Substitutions in a minibinder against dihydroneopterin aldolase

A phenylalanine on a helix of dihydroneopterin aldolase, the target, marks the site considered here, which spans that helix, the following loop and a second helix. The binder is a 69-residue minibinder. Every structure and binding outcome below is a prediction from a modelled interface, not a measurement.

Target sequence: MDTVFIEGLEVDTLIGAYDWERGIRQCLRLDLTFGWDIRPAAENDELEKALDYAEVTVAIDRFAQASRFELVETFAECLAAGLMNQFGIPWLRLRVTKPGVNTRASALGVEIERGCR

Starting binder: HLIDINDPNAKPAIQFLLYILAGKGEEEGWSQEDKESFKAHAKLFKENFPDDKGMVEFAEETTAEIEAQ

The two are predicted to dock like this:
Amino acid sequence: MDTVFIEGLEVDTLIGAYDWERGIRQCLRLDLTFGWDIRPAAENDELEKALDYAEVTVAIDRFAQASRFELVETFAECLAAGLMNQFGIPWLRLRVTKPGVNTRASALGVEIERGCR
Amino acid sequence: HLIDINDPNAKPAIQFLLYILAGKGEEEGWSQEDKESFKAHAKLFKENFPDDKGMVEFAEETTAEIEAQ
Repeated sequence: MDTVFIEGLEVDTLIGAYDWERGIRQCLRLDLTFGWDIRPAAENDELEKALDYAEVTVAIDRFAQASRFELVETFAECLAAGLMNQFGIPWLRLRVTKPGVNTRASALGVEIERGCR
Repeated sequence: HLIDINDPNAKPAIQFLLYILAGKGEEEGWSQEDKESFKAHAKLFKENFPDDKGMVEFAEETTAEIEAQ
């Protein structure tokens, strides 16, 4: 199955379980790969048959703006299921990277794969 | 339209929809259509996933905000 991707998308959200994290927004880096057959759109150069990256990005930004999860695991799970449902995406891989504030690691996160290729 | 509660991904799909509607409402203000969609899905979430206290609280707080407009 063909894939389309968005890499290095940054969003600000409330994330983390520590008291100091509940009062500030942190930047998450998102790397997304979507299963999407590009041939129908490419056949006659038809924009309406392509995955709309702009709409996907807007939905991600709105989700991040309003959500206040403690766990990156929950953020990733909800985002993946939501995007698949709203945009009819049959498969995706999502990597969520959080800054390693007050840790020995520069960053930490999760990578998940959902759906059927 | 309402998300199918029998879908195994219903819970996260409803959560996502509630958050994107709230994010849109904060950015652009709430349309009547979006208010109705939010309230319907918030009710559906509370009826089916009451143990998710944080999400139920978010759904109730936001419903109260849009009803006060």

The binder's first helix supplies most of the starting contacts. Its Pro12, Ala13, Phe16, Tyr19 and Ile20 cover a largely nonpolar surface, while Lys24, Glu26, Glu27 and Glu28 gather around target Arg62 and Gln65. From the binder's third helix, Phe58 and Glu61 meet target Arg68.

The first design carries F16T. Binder Phe16 lies against target Ala59, Phe63, Leu79, Gly82, Leu83 and Gln86. The substitution is predicted to make a far looser binder than the start, which remains the current lead. No reliable bound arrangement emerges, probably because threonine is too small and polar to replace the ring.

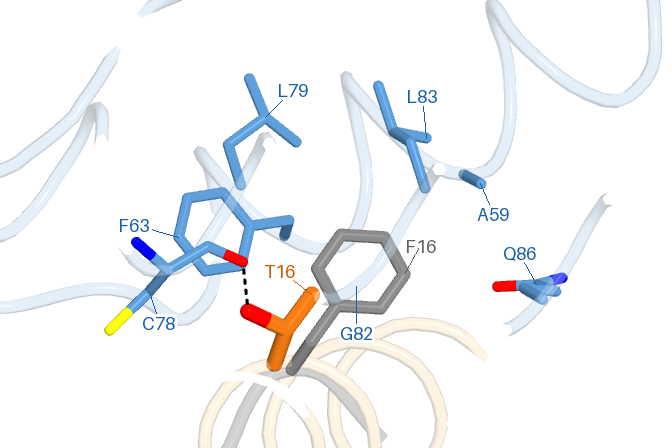
F16T, with the old side chain in gray, the new one in orange and target residues, including Phe63, Leu79 and Gly82, in blue. The close-ups each come from a single predicted structure, whose polar contacts are dashed; only those that persist from model to model count as bonds in the text.

F16H puts a different ring in the same place, between the two target helices. In the prediction it lowers affinity sharply and is dropped. Again the binder cannot be placed with confidence. Histidine is aromatic but smaller and more polar than phenylalanine, which suggests that a flat ring alone is insufficient.

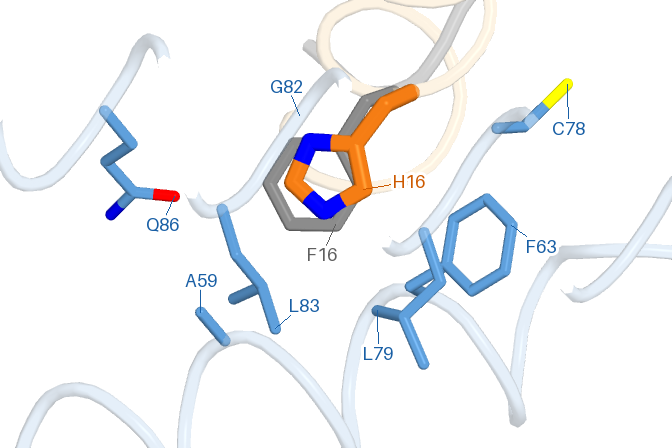
F16H, with target Phe63, Leu79, Gly82 and Leu83.

F16L offers an aliphatic side chain to the surface that binder Phe16 covers. This design is computed to bind far more weakly than the current lead, and its placement is also uncertain. Leucine is nonpolar, so the loss points to size and shape as well as polarity.

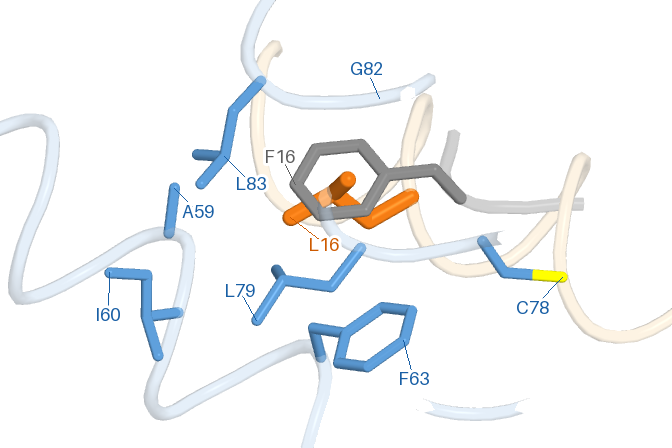
F16L, with target Ile60, Phe63, Leu79 and Gly82.

A13Q lengthens binder Ala13, a first-helix residue touching target Asn85. With it included, the binder is expected to outbind the start by a wide margin, and this design becomes the current lead. Gln13 keeps that contact and also reaches target Ala81, while binder Ile20 loses touch with target Ala59. The longer side chain probably covers surface that a methyl group leaves bare.

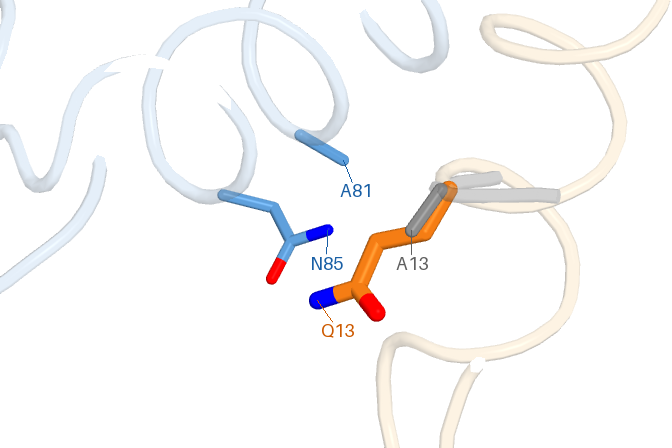
A13Q, with target Ala81 and Asn85.

K24H changes binder Lys24, which rests against target Arg62. It likely leaves predicted binding neither tighter nor looser, so lysine stays. His24 touches the same arginine. Binder Pro12 gains target Glu77, binder Ile20 trades target Arg62 and Phe63 for Ala59, and binder Glu27 still meets the arginine but loses its salt bridge. These shifts may roughly cancel.

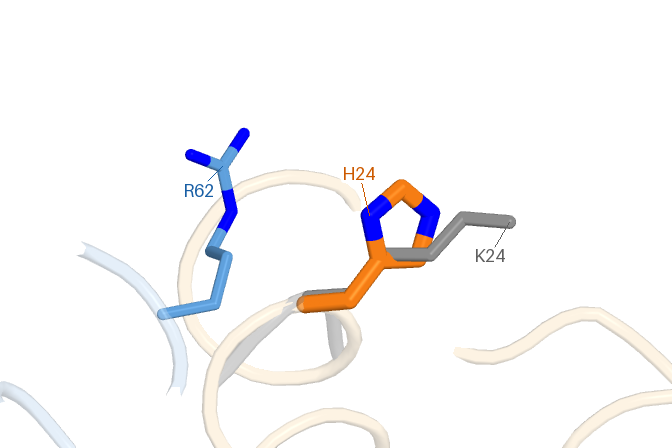
K24H, with target Arg62.

E27D shortens binder Glu27, a salt-bridge partner of target Arg62 near the end of the first helix. Modelled affinity is essentially unchanged, and the substitution is not kept. Asp27 forms the same bridge, and binder Phe16 picks up target Gln86. The flexible arginine can presumably accommodate either length of acid.

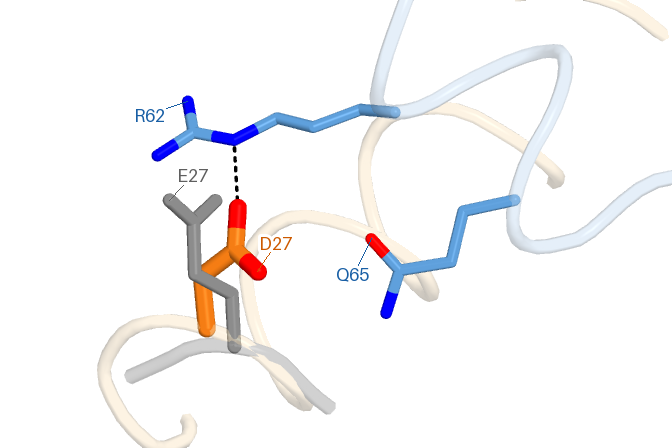
E27D, with target Arg62 and Gln65.

F16V replaces the binder ring that, in the current lead, contacts target Phe63, Leu79, Gly82 and Leu83. This design is predicted to bind much more weakly and is set aside. It yields no dependable model of the complex. Valine is probably too short to reach across the space over the target's glycine.

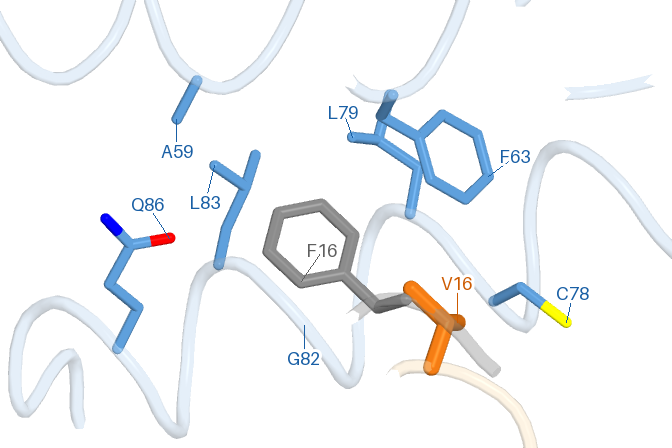
F16V, with target Phe63, Leu79, Gly82 and Leu83.

G23L adds a side chain at binder Gly23, which only grazes target Arg62 and Ala66. With it, predicted binding tracks the current lead closely, and glycine stays. Leu23 settles against target Arg62, Gln65 and Ala66, but binder Phe58 and Glu61 both let go of target Arg68. The gain on the first helix may be offset by the loss on the third.

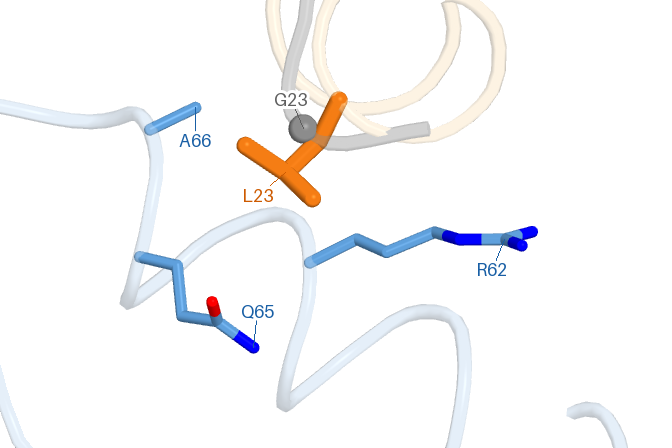
G23L, with target Arg62, Gln65 and Ala66.

Q13M swaps binder Gln13, lying over target Ala81 and Asn85, for a nonpolar residue of similar length. The binder is predicted to be neither tighter nor looser, so glutamine is retained. Met13 touches the same residues, suggesting that the advantage over alanine comes from reach more than from the amide group.

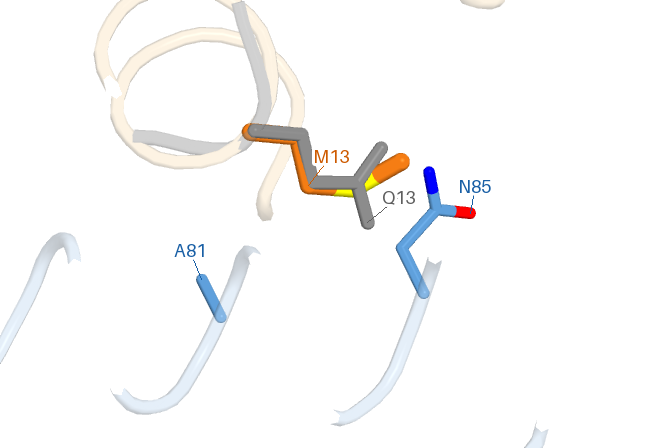
Q13M, with target Ala81 and Asn85.

E27W puts a large aromatic residue where binder Glu27 pairs with target Arg62. Computed affinity stays about level, and the current lead stands. Trp27 leans on the arginine in place of the salt bridge. Binder Pro12 gains target Glu77, while binder Phe16 loses target Leu83 and binder Lys24 loses the arginine. Packing can apparently stand in for this charge pair.

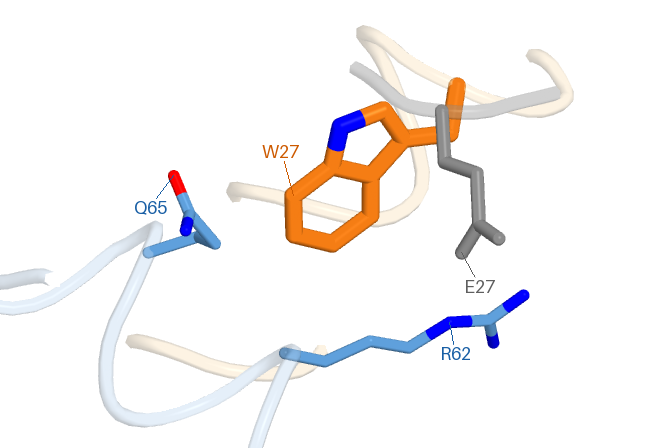
E27W, with target Arg62 and Gln65.

I20V trims one carbon from binder Ile20, which sits a helical turn beyond Phe16 and touches target Arg62 and Phe63. This design is predicted to bind more strongly, and it becomes the current lead, carrying A13Q/I20V. Val20 has the same partners, so the contacts do not explain the gain. An easier fit for the smaller side chain is one possibility.

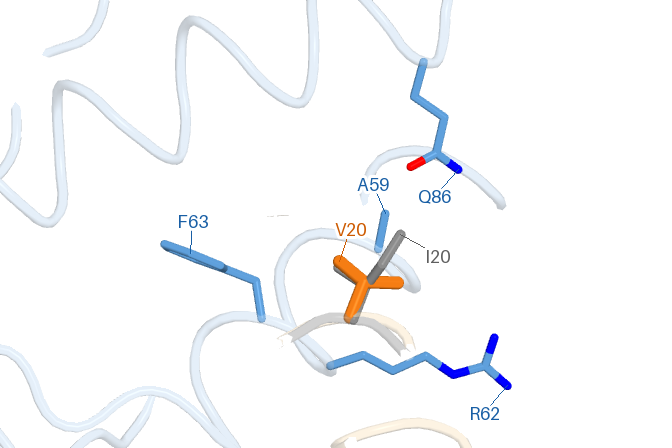
I20V, with target Ala59, Arg62, Phe63 and Gln86.

Y19K changes binder Tyr19, whose ring meets target Phe63, Ala66, Ser67 and Phe69 where helix gives way to loop. With lysine here, the binder is expected to bind less well than the current lead, so tyrosine stays. Lys19 adds a hydrogen bond to the backbone of target Ala66, but loses target Phe69 and brings a positive charge near target Arg68. Lost ring packing and repulsion probably outweigh the new bond.

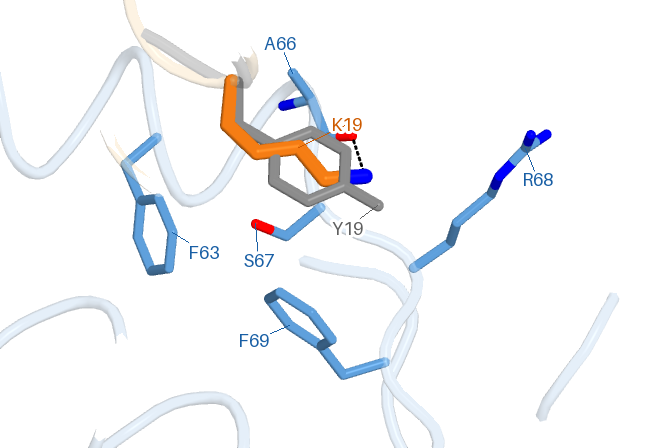
Y19K, with target Phe63, Ala66, Arg68 and Phe69.

P12I replaces binder Pro12, which sits early in the first helix and now contacts target Cys78 and Ala81. It likely makes a far looser binder in the model and is discarded. Ile12 keeps both partners, but binder Gln15 loses its present contact with target Cys78, and binder Gln13 leaves target Ala81 while gaining a hydrogen bond to target Asn85. Isoleucine branches close to the backbone, which may disturb how this end of the helix sits.

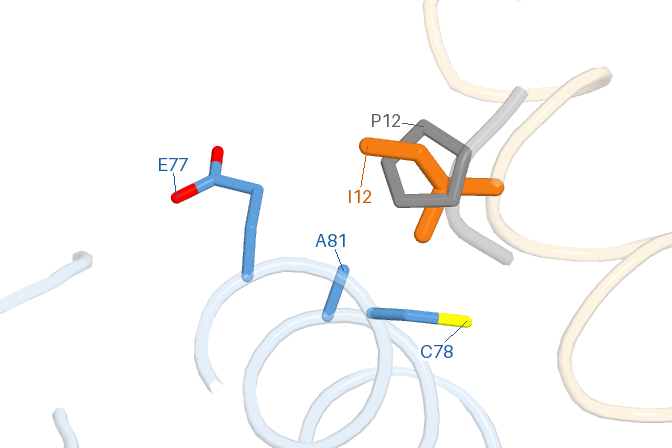
P12I, with target Glu77, Cys78 and Ala81.

P12F tries an aromatic ring in place of the same proline, beside target Cys78 and Ala81. Predicted affinity is about unchanged, and proline remains. Phe12 keeps those contacts and adds target Glu77, although binder Gln15 again loses target Cys78. Neither bulk nor that lost contact alone therefore seems to explain the isoleucine result, leaving side-chain shape the likelier cause.

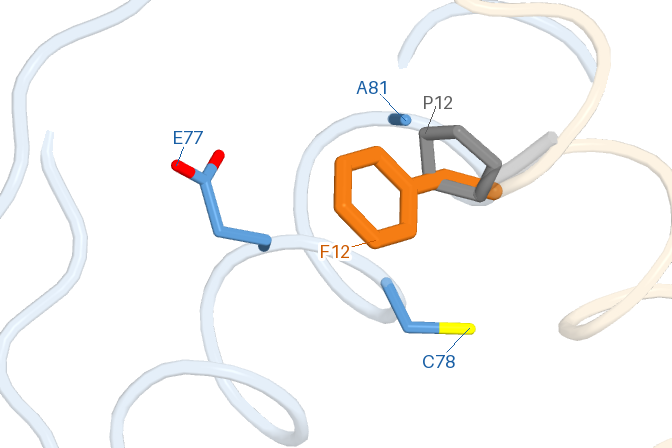
P12F, with target Glu77, Cys78 and Ala81.

Y19F removes the hydroxyl from binder Tyr19, the neighbor of target Phe63, Ala66, Ser67 and Phe69. This design is computed to bind about as strongly as the current lead and is not adopted. Phe19 preserves all those contacts, implying that the ring does most of the work.

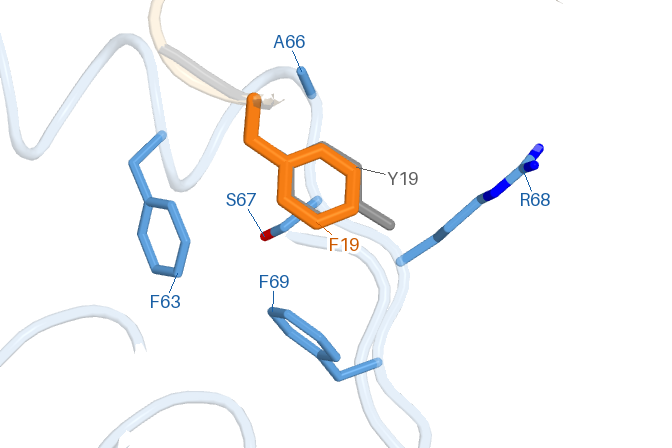
Y19F, with target Phe63, Ala66, Ser67 and Phe69.

F16L is now made on the A13Q/I20V background, where binder Phe16 touches target Phe63, Cys78, Leu79, Gly82 and Leu83. With it included, predicted binding falls far short of the current lead, so phenylalanine stays. This time there is a bound model to inspect. Leu16 retains target Phe63, Leu79 and Gly82 but misses Cys78 and Leu83, while binder Val20 gains target Ala59. Leucine appears to fill only part of the space that the ring occupies.

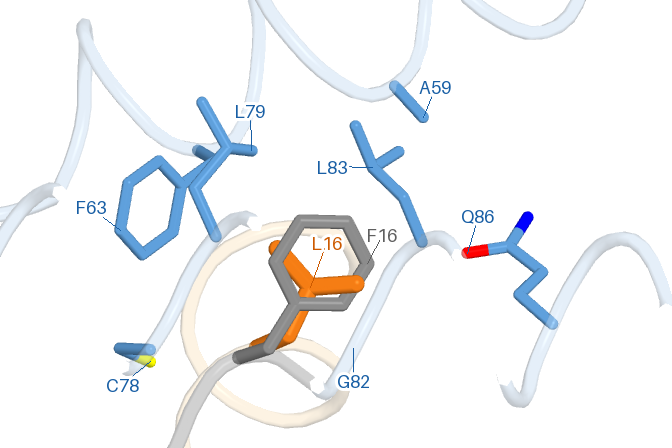
F16L, with target Phe63, Cys78, Leu79, Gly82 and Leu83.

The best design overall carries A13Q/I20V. It is predicted to bind far better than the start, and its interface is modelled with confidence.

Final binder: HLIDINDPNAKPQIQFLLYVLAGKGEEEGWSQEDKESFKAHAKLFKENFPDDKGMVEFAEETTAEIEAQ

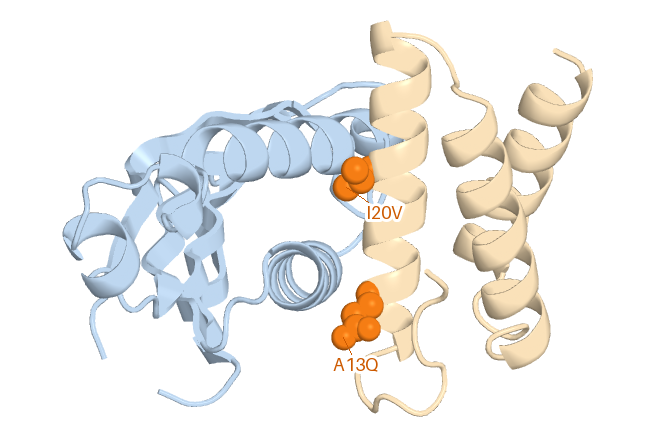
The whole final complex, with the target in pale blue, the binder in pale orange and the A13Q/I20V side chains as orange spheres.

Against this target, the predictions favor a helix that presents phenylalanine at binder position 16 to the nonpolar surface around target Phe63, Leu79 and Gly82, with tyrosine or phenylalanine at binder position 19 beside target Phe69. Binder position 13 does best with a side chain long enough to span target Ala81 and Asn85, whether glutamine or methionine. Valine is preferred to isoleucine at position 20, and position 12 accepts proline or phenylalanine. Binder positions 23, 24 and 27, around target Arg62, tolerate the substitutions tried without benefiting from them. The predictions argue against smaller or more polar residues at position 16, lysine at position 19 near target Arg68, and isoleucine at position 12.